# Tuning a nanobody against a DUF721 domain

The target is a DUF721 domain-containing protein from Candidatus Amoebophilus.

Target sequence: MYHREPTAINQLVKKLIEQSPHRHKLEEASIIDAWYRIMPTIVKRRTEQIYVRQNKVFVKLNSAPLRQELQNTKHQILKMLQPYVIDYTIVDILFTV

The site is a largely hydrophobic, mostly helical surface spanning target residues I38 to V43 and a stretch from P65 to M80, which includes the acidic E69. The binder, a 123-residue nanobody, meets it through its CDR3 loop.

Starting binder: QVQLQESGGGLVQAGGSLRVSCAASGRTFSRYTMAWFRQAPGKEREFLAAMTSSGSTKYGDSVRGRFTISRDYAKNSVDLQLDGLRPEDTAVYYCAAVNFPLAPRYRGLYDYWGQGTQVTVSS

All structures and binding effects here come from prediction, not laboratory testing. Each variant carries substitutions in CDR3 and is compared with the parent, the best design so far. Numbering is sequential along each chain, with no antibody numbering scheme.

## 1. Position 100

Q: Binder F100 rests against target M39, P40 and M80. How would binding shift with F to R at position 100?

A: It is predicted to weaken sharply. The variant cannot be placed reliably, probably because a charged side chain suits this greasy patch poorly.

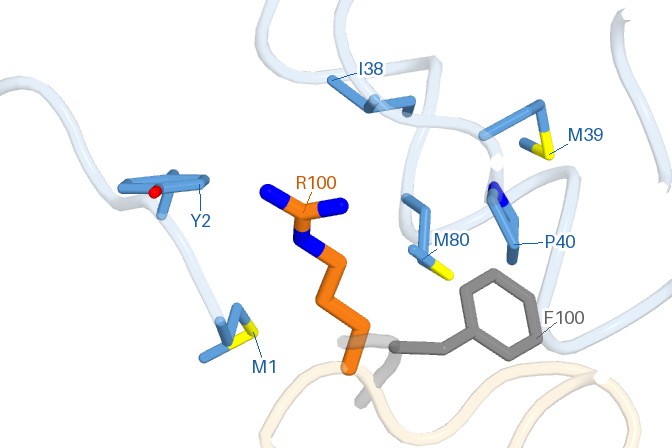
F to R at position 100 near target M39, P40 and M80, with the old side chain gray, the new one orange and target residues blue. Dashes in these pictures mark polar contacts in a single prediction; the text counts only contacts that most of the models share.

## 2. Position 99

Q: Binder N99 has no consistent target contact. Does N to D at position 99 make the binder stick better?

A: No, predicted binding stays roughly level, so the parent stands. D99 also makes no lasting contact, which may explain why its charge matters little.

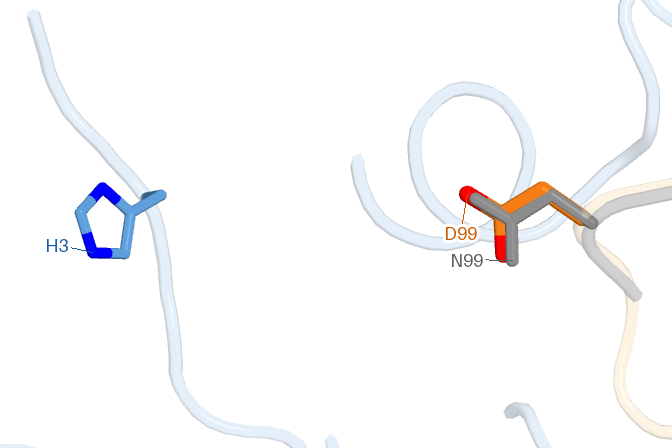
N to D at position 99, with target H3.

## 3. Position 111

Q: Binder D111 grazes target T41. Would ordering D to F at position 111 give a better binder?

A: No, a worse one is predicted, with no dependable placement. A large hydrophobic ring may be a poor neighbor for the polar threonine.

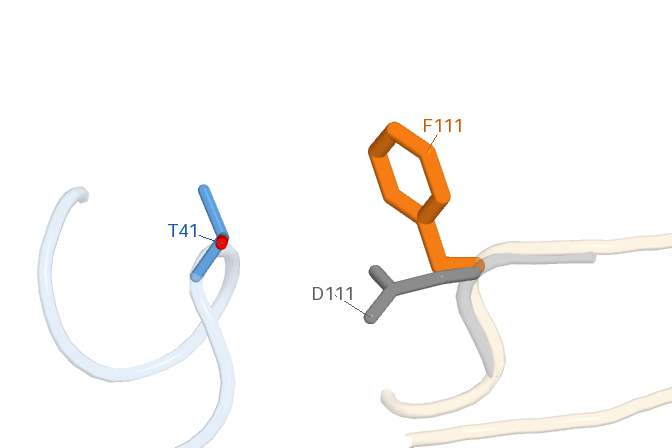
D to F at position 111, with target T41.

## 4. Position 106

Q: Binder Y106 lies against target P65 and E69 and makes a backbone hydrogen bond with E69. Does Y to F at position 106 leave affinity intact?

A: No, predicted affinity drops steeply, and the binding arrangement becomes uncertain. Only a hydroxyl is removed, and the parent's contacts do not explain its importance.

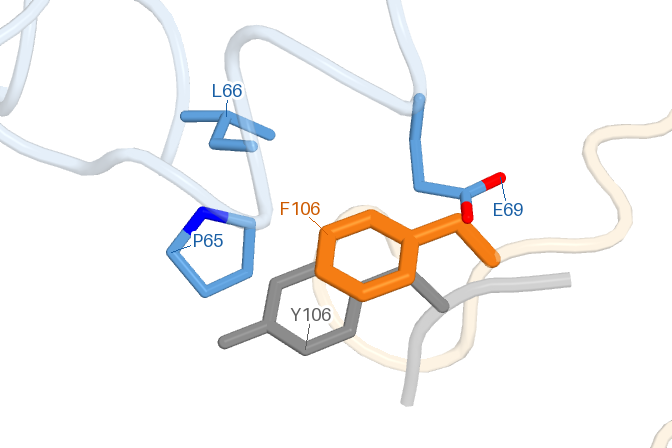
Y to F at position 106, with target P65, L66 and E69.

## 5. Position 109

Q: Binder L109 sits among target P40, I42, L66 and E69. Is L to I at position 109 an upgrade?

A: Yes, a large predicted upgrade, and it becomes the parent. I109 touches the same four residues. Isoleucine branches closer to the backbone, so it may fit this hydrophobic cluster more snugly.

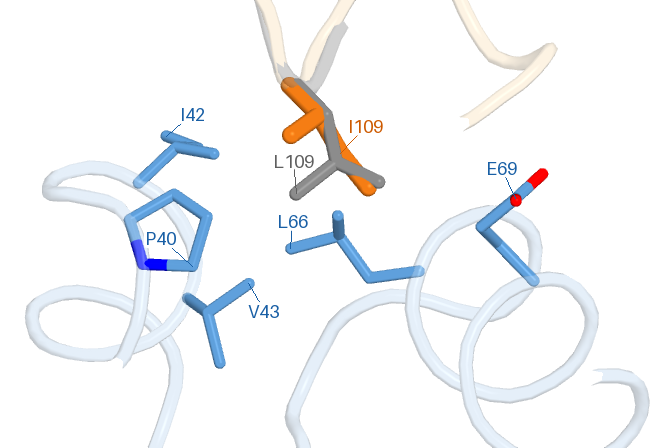
L to I at position 109, with target P40, I42, V43, L66 and E69.

## 6. Position 105

Q: Binder R105 makes a backbone hydrogen bond with target E69. Consider R to Q at position 105: does it raise, lower or preserve binding?

A: It lowers predicted binding greatly, leaving no trustworthy placement. Glutamine offers the same backbone, so that bond alone does not explain the loss.

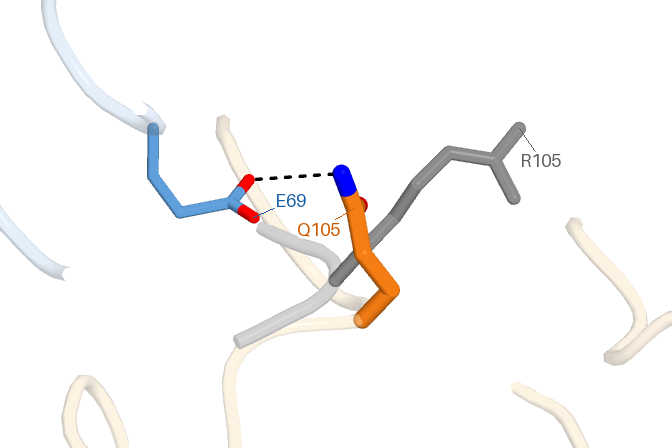
R to Q at position 105, with target E69.

## 7. Positions 105 and 111

Q: Binder R105 bonds to target E69 through the backbone, while D111 brushes target T41 and I42. How would binding shift with R to I at position 105 and D to E at position 111?

A: It would probably strengthen, and both substitutions enter the parent. I105 keeps the E69 bond, E111 hydrogen bonds to the T41 backbone, and binder I109 trades E69 for target V43. Glutamate's extra reach may help, but neither substitution can be credited alone.

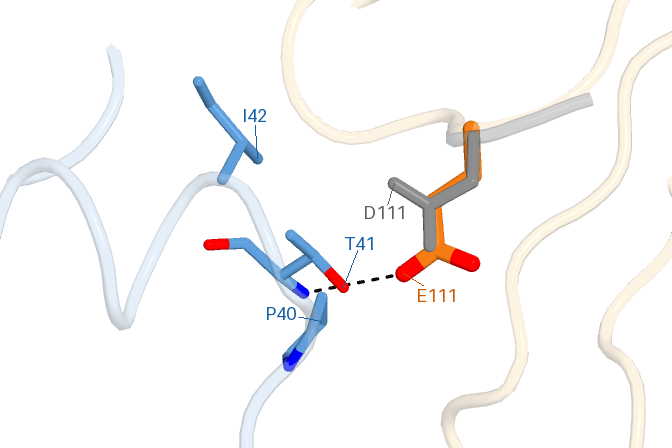
D to E at position 111, with target P40, T41 and I42.

## 8. Position 108

Q: Binder G108 only skims target I42. Does G to D at position 108 make the binder stick better?

A: No, computed binding is about the same, and G108 stays. D108 remains peripheral, which probably explains the tolerance, while binder I109 swaps target V43 for E69.

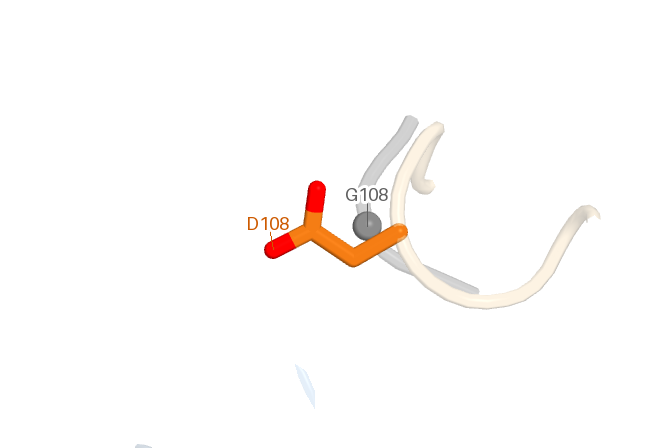
G to D at position 108, with no target residue close enough to draw.

## 9. Position 106

Q: Binder Y106 now touches target P65, L66 and E69, with its backbone bond to E69. Would ordering Y to P at position 106 give a better binder?

A: No, a far worse one is expected, with no clear placement. Proline lacks both the ring's broad surface and a backbone NH, and either loss could matter.

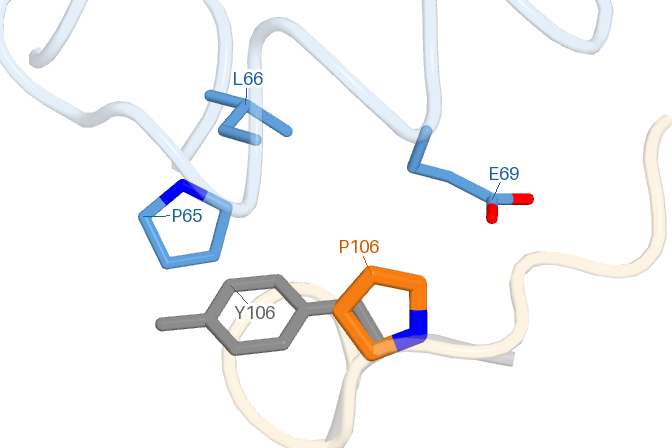
Y to P at position 106, with target P65, L66 and E69.

## 10. Position 109

Q: Binder I109 contacts target P40, I42, V43 and L66. Does I to L at position 109 leave affinity intact?

A: No, modelled affinity drops. L109 keeps only I42 and L66, and binder E111 loses its bond to the target T41 backbone. Side-chain shape again appears to matter.

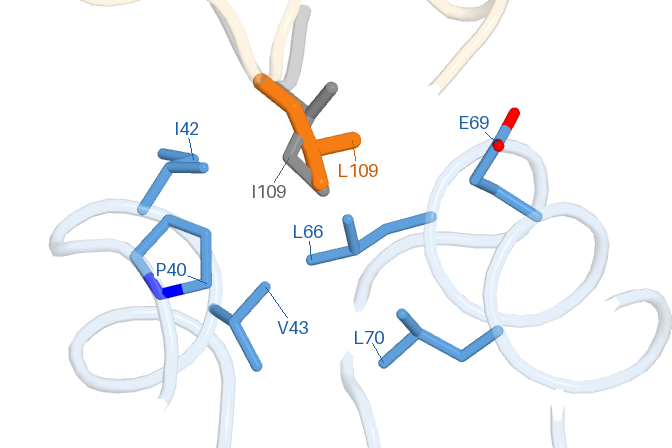
I to L at position 109, with target P40, I42, V43 and L66.

## 11. Position 106

Q: Binder Y106 covers target P65, L66 and E69 and bonds to E69. In this parent, is Y to F at position 106 an upgrade?

A: No, it is a predicted downgrade, though milder than before. F106 retains those contacts, but binder E111 loses its bond to the target T41 backbone. The hydroxyl may help position the loop indirectly.

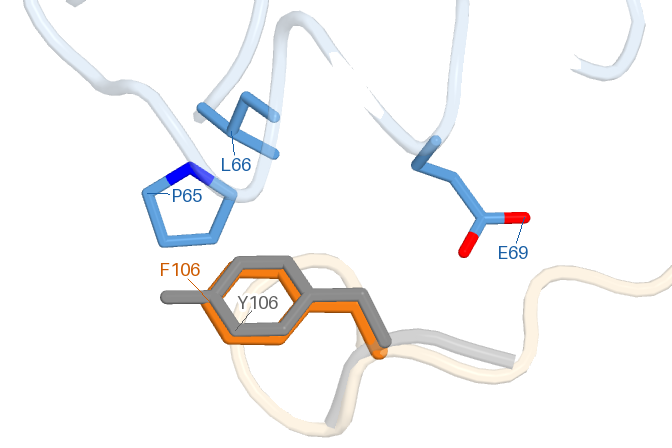
Y to F at position 106, with target P65, L66 and E69.

## 12. Position 104

Q: Binder P104 leans on target E69. Consider P to I at position 104: does it raise, lower or preserve binding?

A: It lowers predicted binding sharply. I104 still touches E69, but binder Y106 loses its backbone bond there and binder I109 loses target L66. Proline's rigidity probably holds the loop in shape.

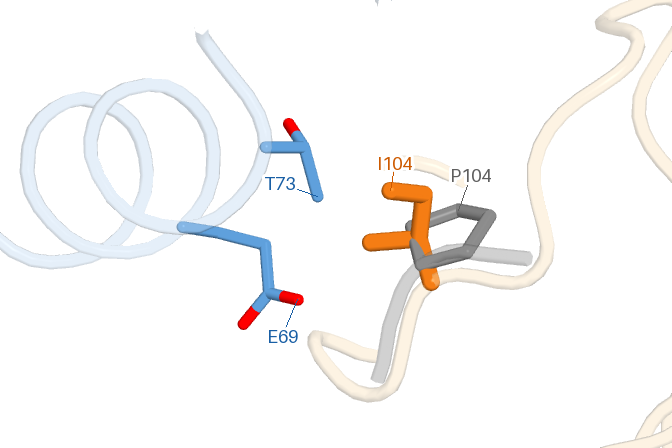
P to I at position 104, with target E69 and T73.

## 13. Positions 106 and 109

Q: Binder Y106 meets target P65, L66 and E69, and I109 meets target P40, I42, V43 and L66. How would binding shift with Y to R at position 106 and I to V at position 109?

A: It would likely weaken greatly, and no reliable placement emerges. Losing the aromatic ring, shortening residue 109, or both could be responsible.

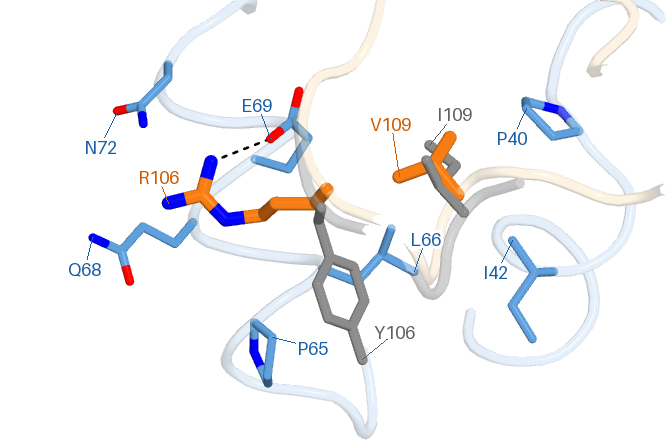
Y to R at position 106 and I to V at position 109, with target P40, I42, P65, L66 and E69.

## 14. Position 100

Q: Binder F100 contacts target M39, P40 and M80. Does F to Y at position 100 make the binder stick better?

A: Yes, predicted binding improves, giving a new parent. Y100 keeps M39 and P40 but loses M80. The ring likely preserves the main packing, though the contacts do not explain the gain.

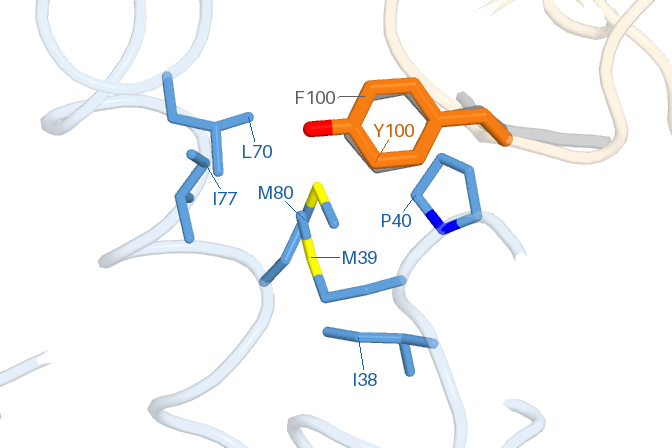
F to Y at position 100, with target M39, P40 and M80.

## 15. Positions 99 and 102

Q: Binder N99 now brushes target P40, and L102 rests on target Q76 and M80. Would ordering N to M at position 99 with L to K at position 102 give a better binder?

A: No, a much worse one is predicted, with its placement unresolved. A charge beside M80 is a plausible cause, but M99 could contribute too.

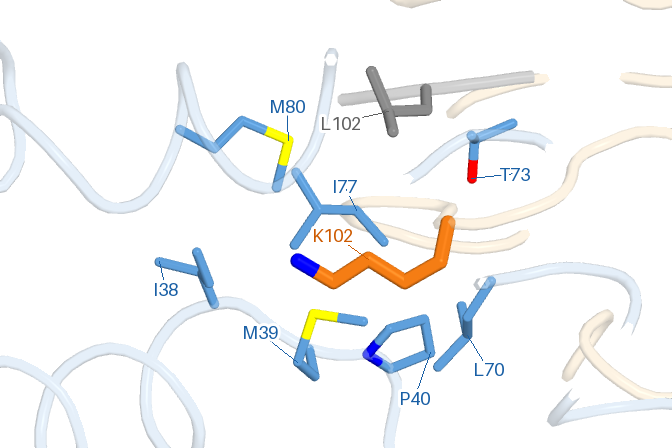
L to K at position 102, laid onto the parent's pose, with target T73, I77 and M80.

## 16. Positions 106 and 108

Q: Binder Y106 spans target P65, L66 and E69, while G108 skims target I42. Do Y to V at position 106 and G to W at position 108 leave affinity intact?

A: No, computed affinity falls steeply. V106 keeps its E69 contact and backbone bond but loses P65 and L66. W108 reaches P65, and binder I109 regains E69. These additions may not replace the tyrosine ring, or tryptophan may itself strain the loop.

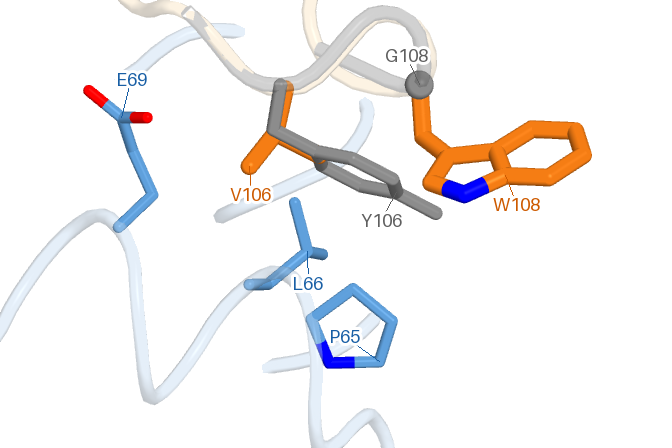
Y to V at position 106 and G to W at position 108, with target P65, L66 and E69.

## 17. Position 101

Q: Binder P101 touches target M80. Is P to F at position 101 an upgrade?

A: No, it is a large predicted downgrade. F101 reaches target I77 as well as M80, but the binder shifts and its L102 loses M80. Extra bulk or lost rigidity probably disturbs the fit.

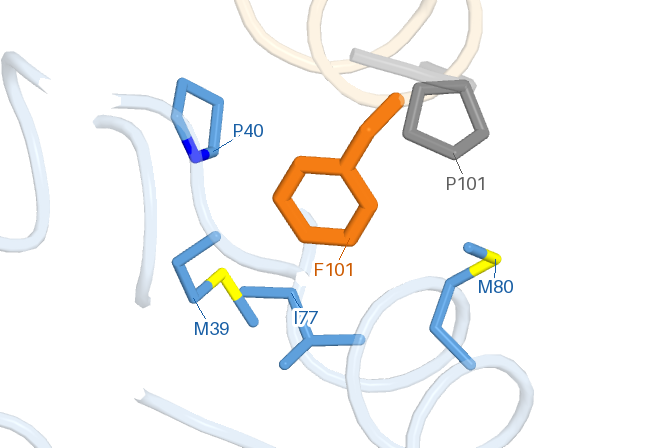
P to F at position 101, with target M39, P40, I77 and M80.

## 18. Position 102

Q: Binder L102 lies against target Q76 and M80. Consider L to Q at position 102: does it raise, lower or preserve binding?

A: It lowers predicted binding. Q102 keeps both contacts and binder Y100 picks up M80, but a polar amide is probably a poorer partner for methionine than leucine is.

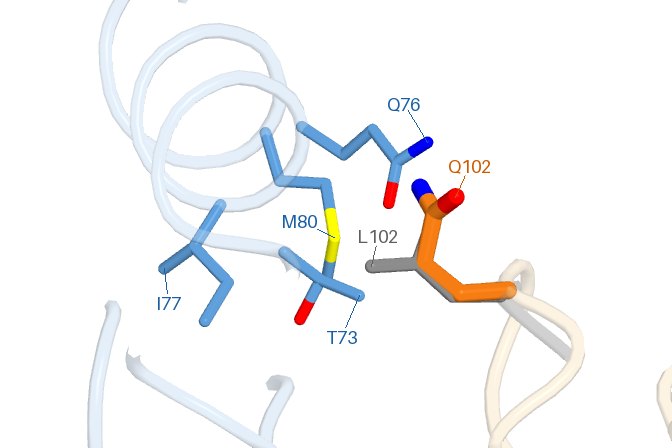
L to Q at position 102, with target Q76, I77 and M80.

## 19. Position 100

Q: Binder Y100 sits against target M39 and P40. How would binding shift with Y to R at position 100?

A: It is expected to weaken greatly, with no dependable placement. As in the first variant, this patch seems to prefer an aromatic ring to a positive charge.

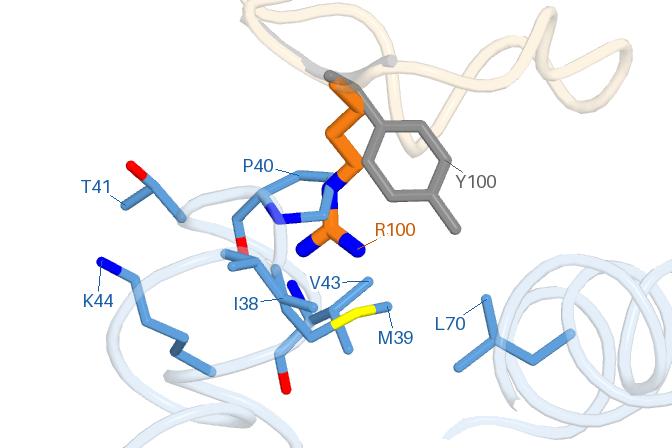
Y to R at position 100, laid onto the parent's pose, with target I38, M39 and P40.

## The resulting design

The best design is variant 14, which carries Y100, I105, I109 and E111. It is predicted to bind far better than the starting nanobody, with a confidently modelled interface.

Final binder: QVQLQESGGGLVQAGGSLRVSCAASGRTFSRYTMAWFRQAPGKEREFLAAMTSSGSTKYGDSVRGRFTISRDYAKNSVDLQLDGLRPEDTAVYYCAAVNYPLAPIYRGIYEYWGQGTQVTVSS

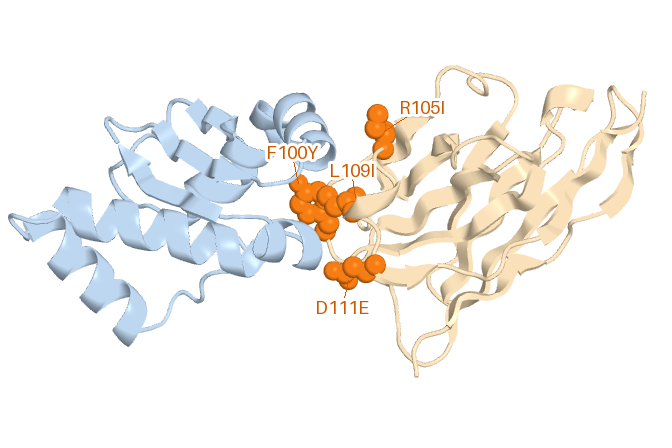
The final complex, with the target pale blue, the binder pale orange and side chains that differ from the start as orange spheres.

## What this target wants

The predictions favor a well-shaped, mostly hydrophobic CDR3. They prefer tyrosine at binder position 100 against target M39 and P40, with binder V98 also touching P40. They favor leucine at 102 against target Q76 and M80, tyrosine at 106 across target P65, L66 and E69, and isoleucine at 109 among target P40, I42, V43 and L66.

Hydrogen bonds complete the modelled interface: binder residues 105 and 106 make backbone bonds with target E69, and binder E111 bonds to target T41. I105 and E111 are supported only as a pair. Aspartate at binder position 99 or 108 makes little predicted difference.

The predictions disfavor replacing binder P101 or P104 with bulky hydrophobic residues, or giving up Y106. They also argue against arginine at 100, glutamine at 102 or 105, leucine at 109 and phenylalanine at 111.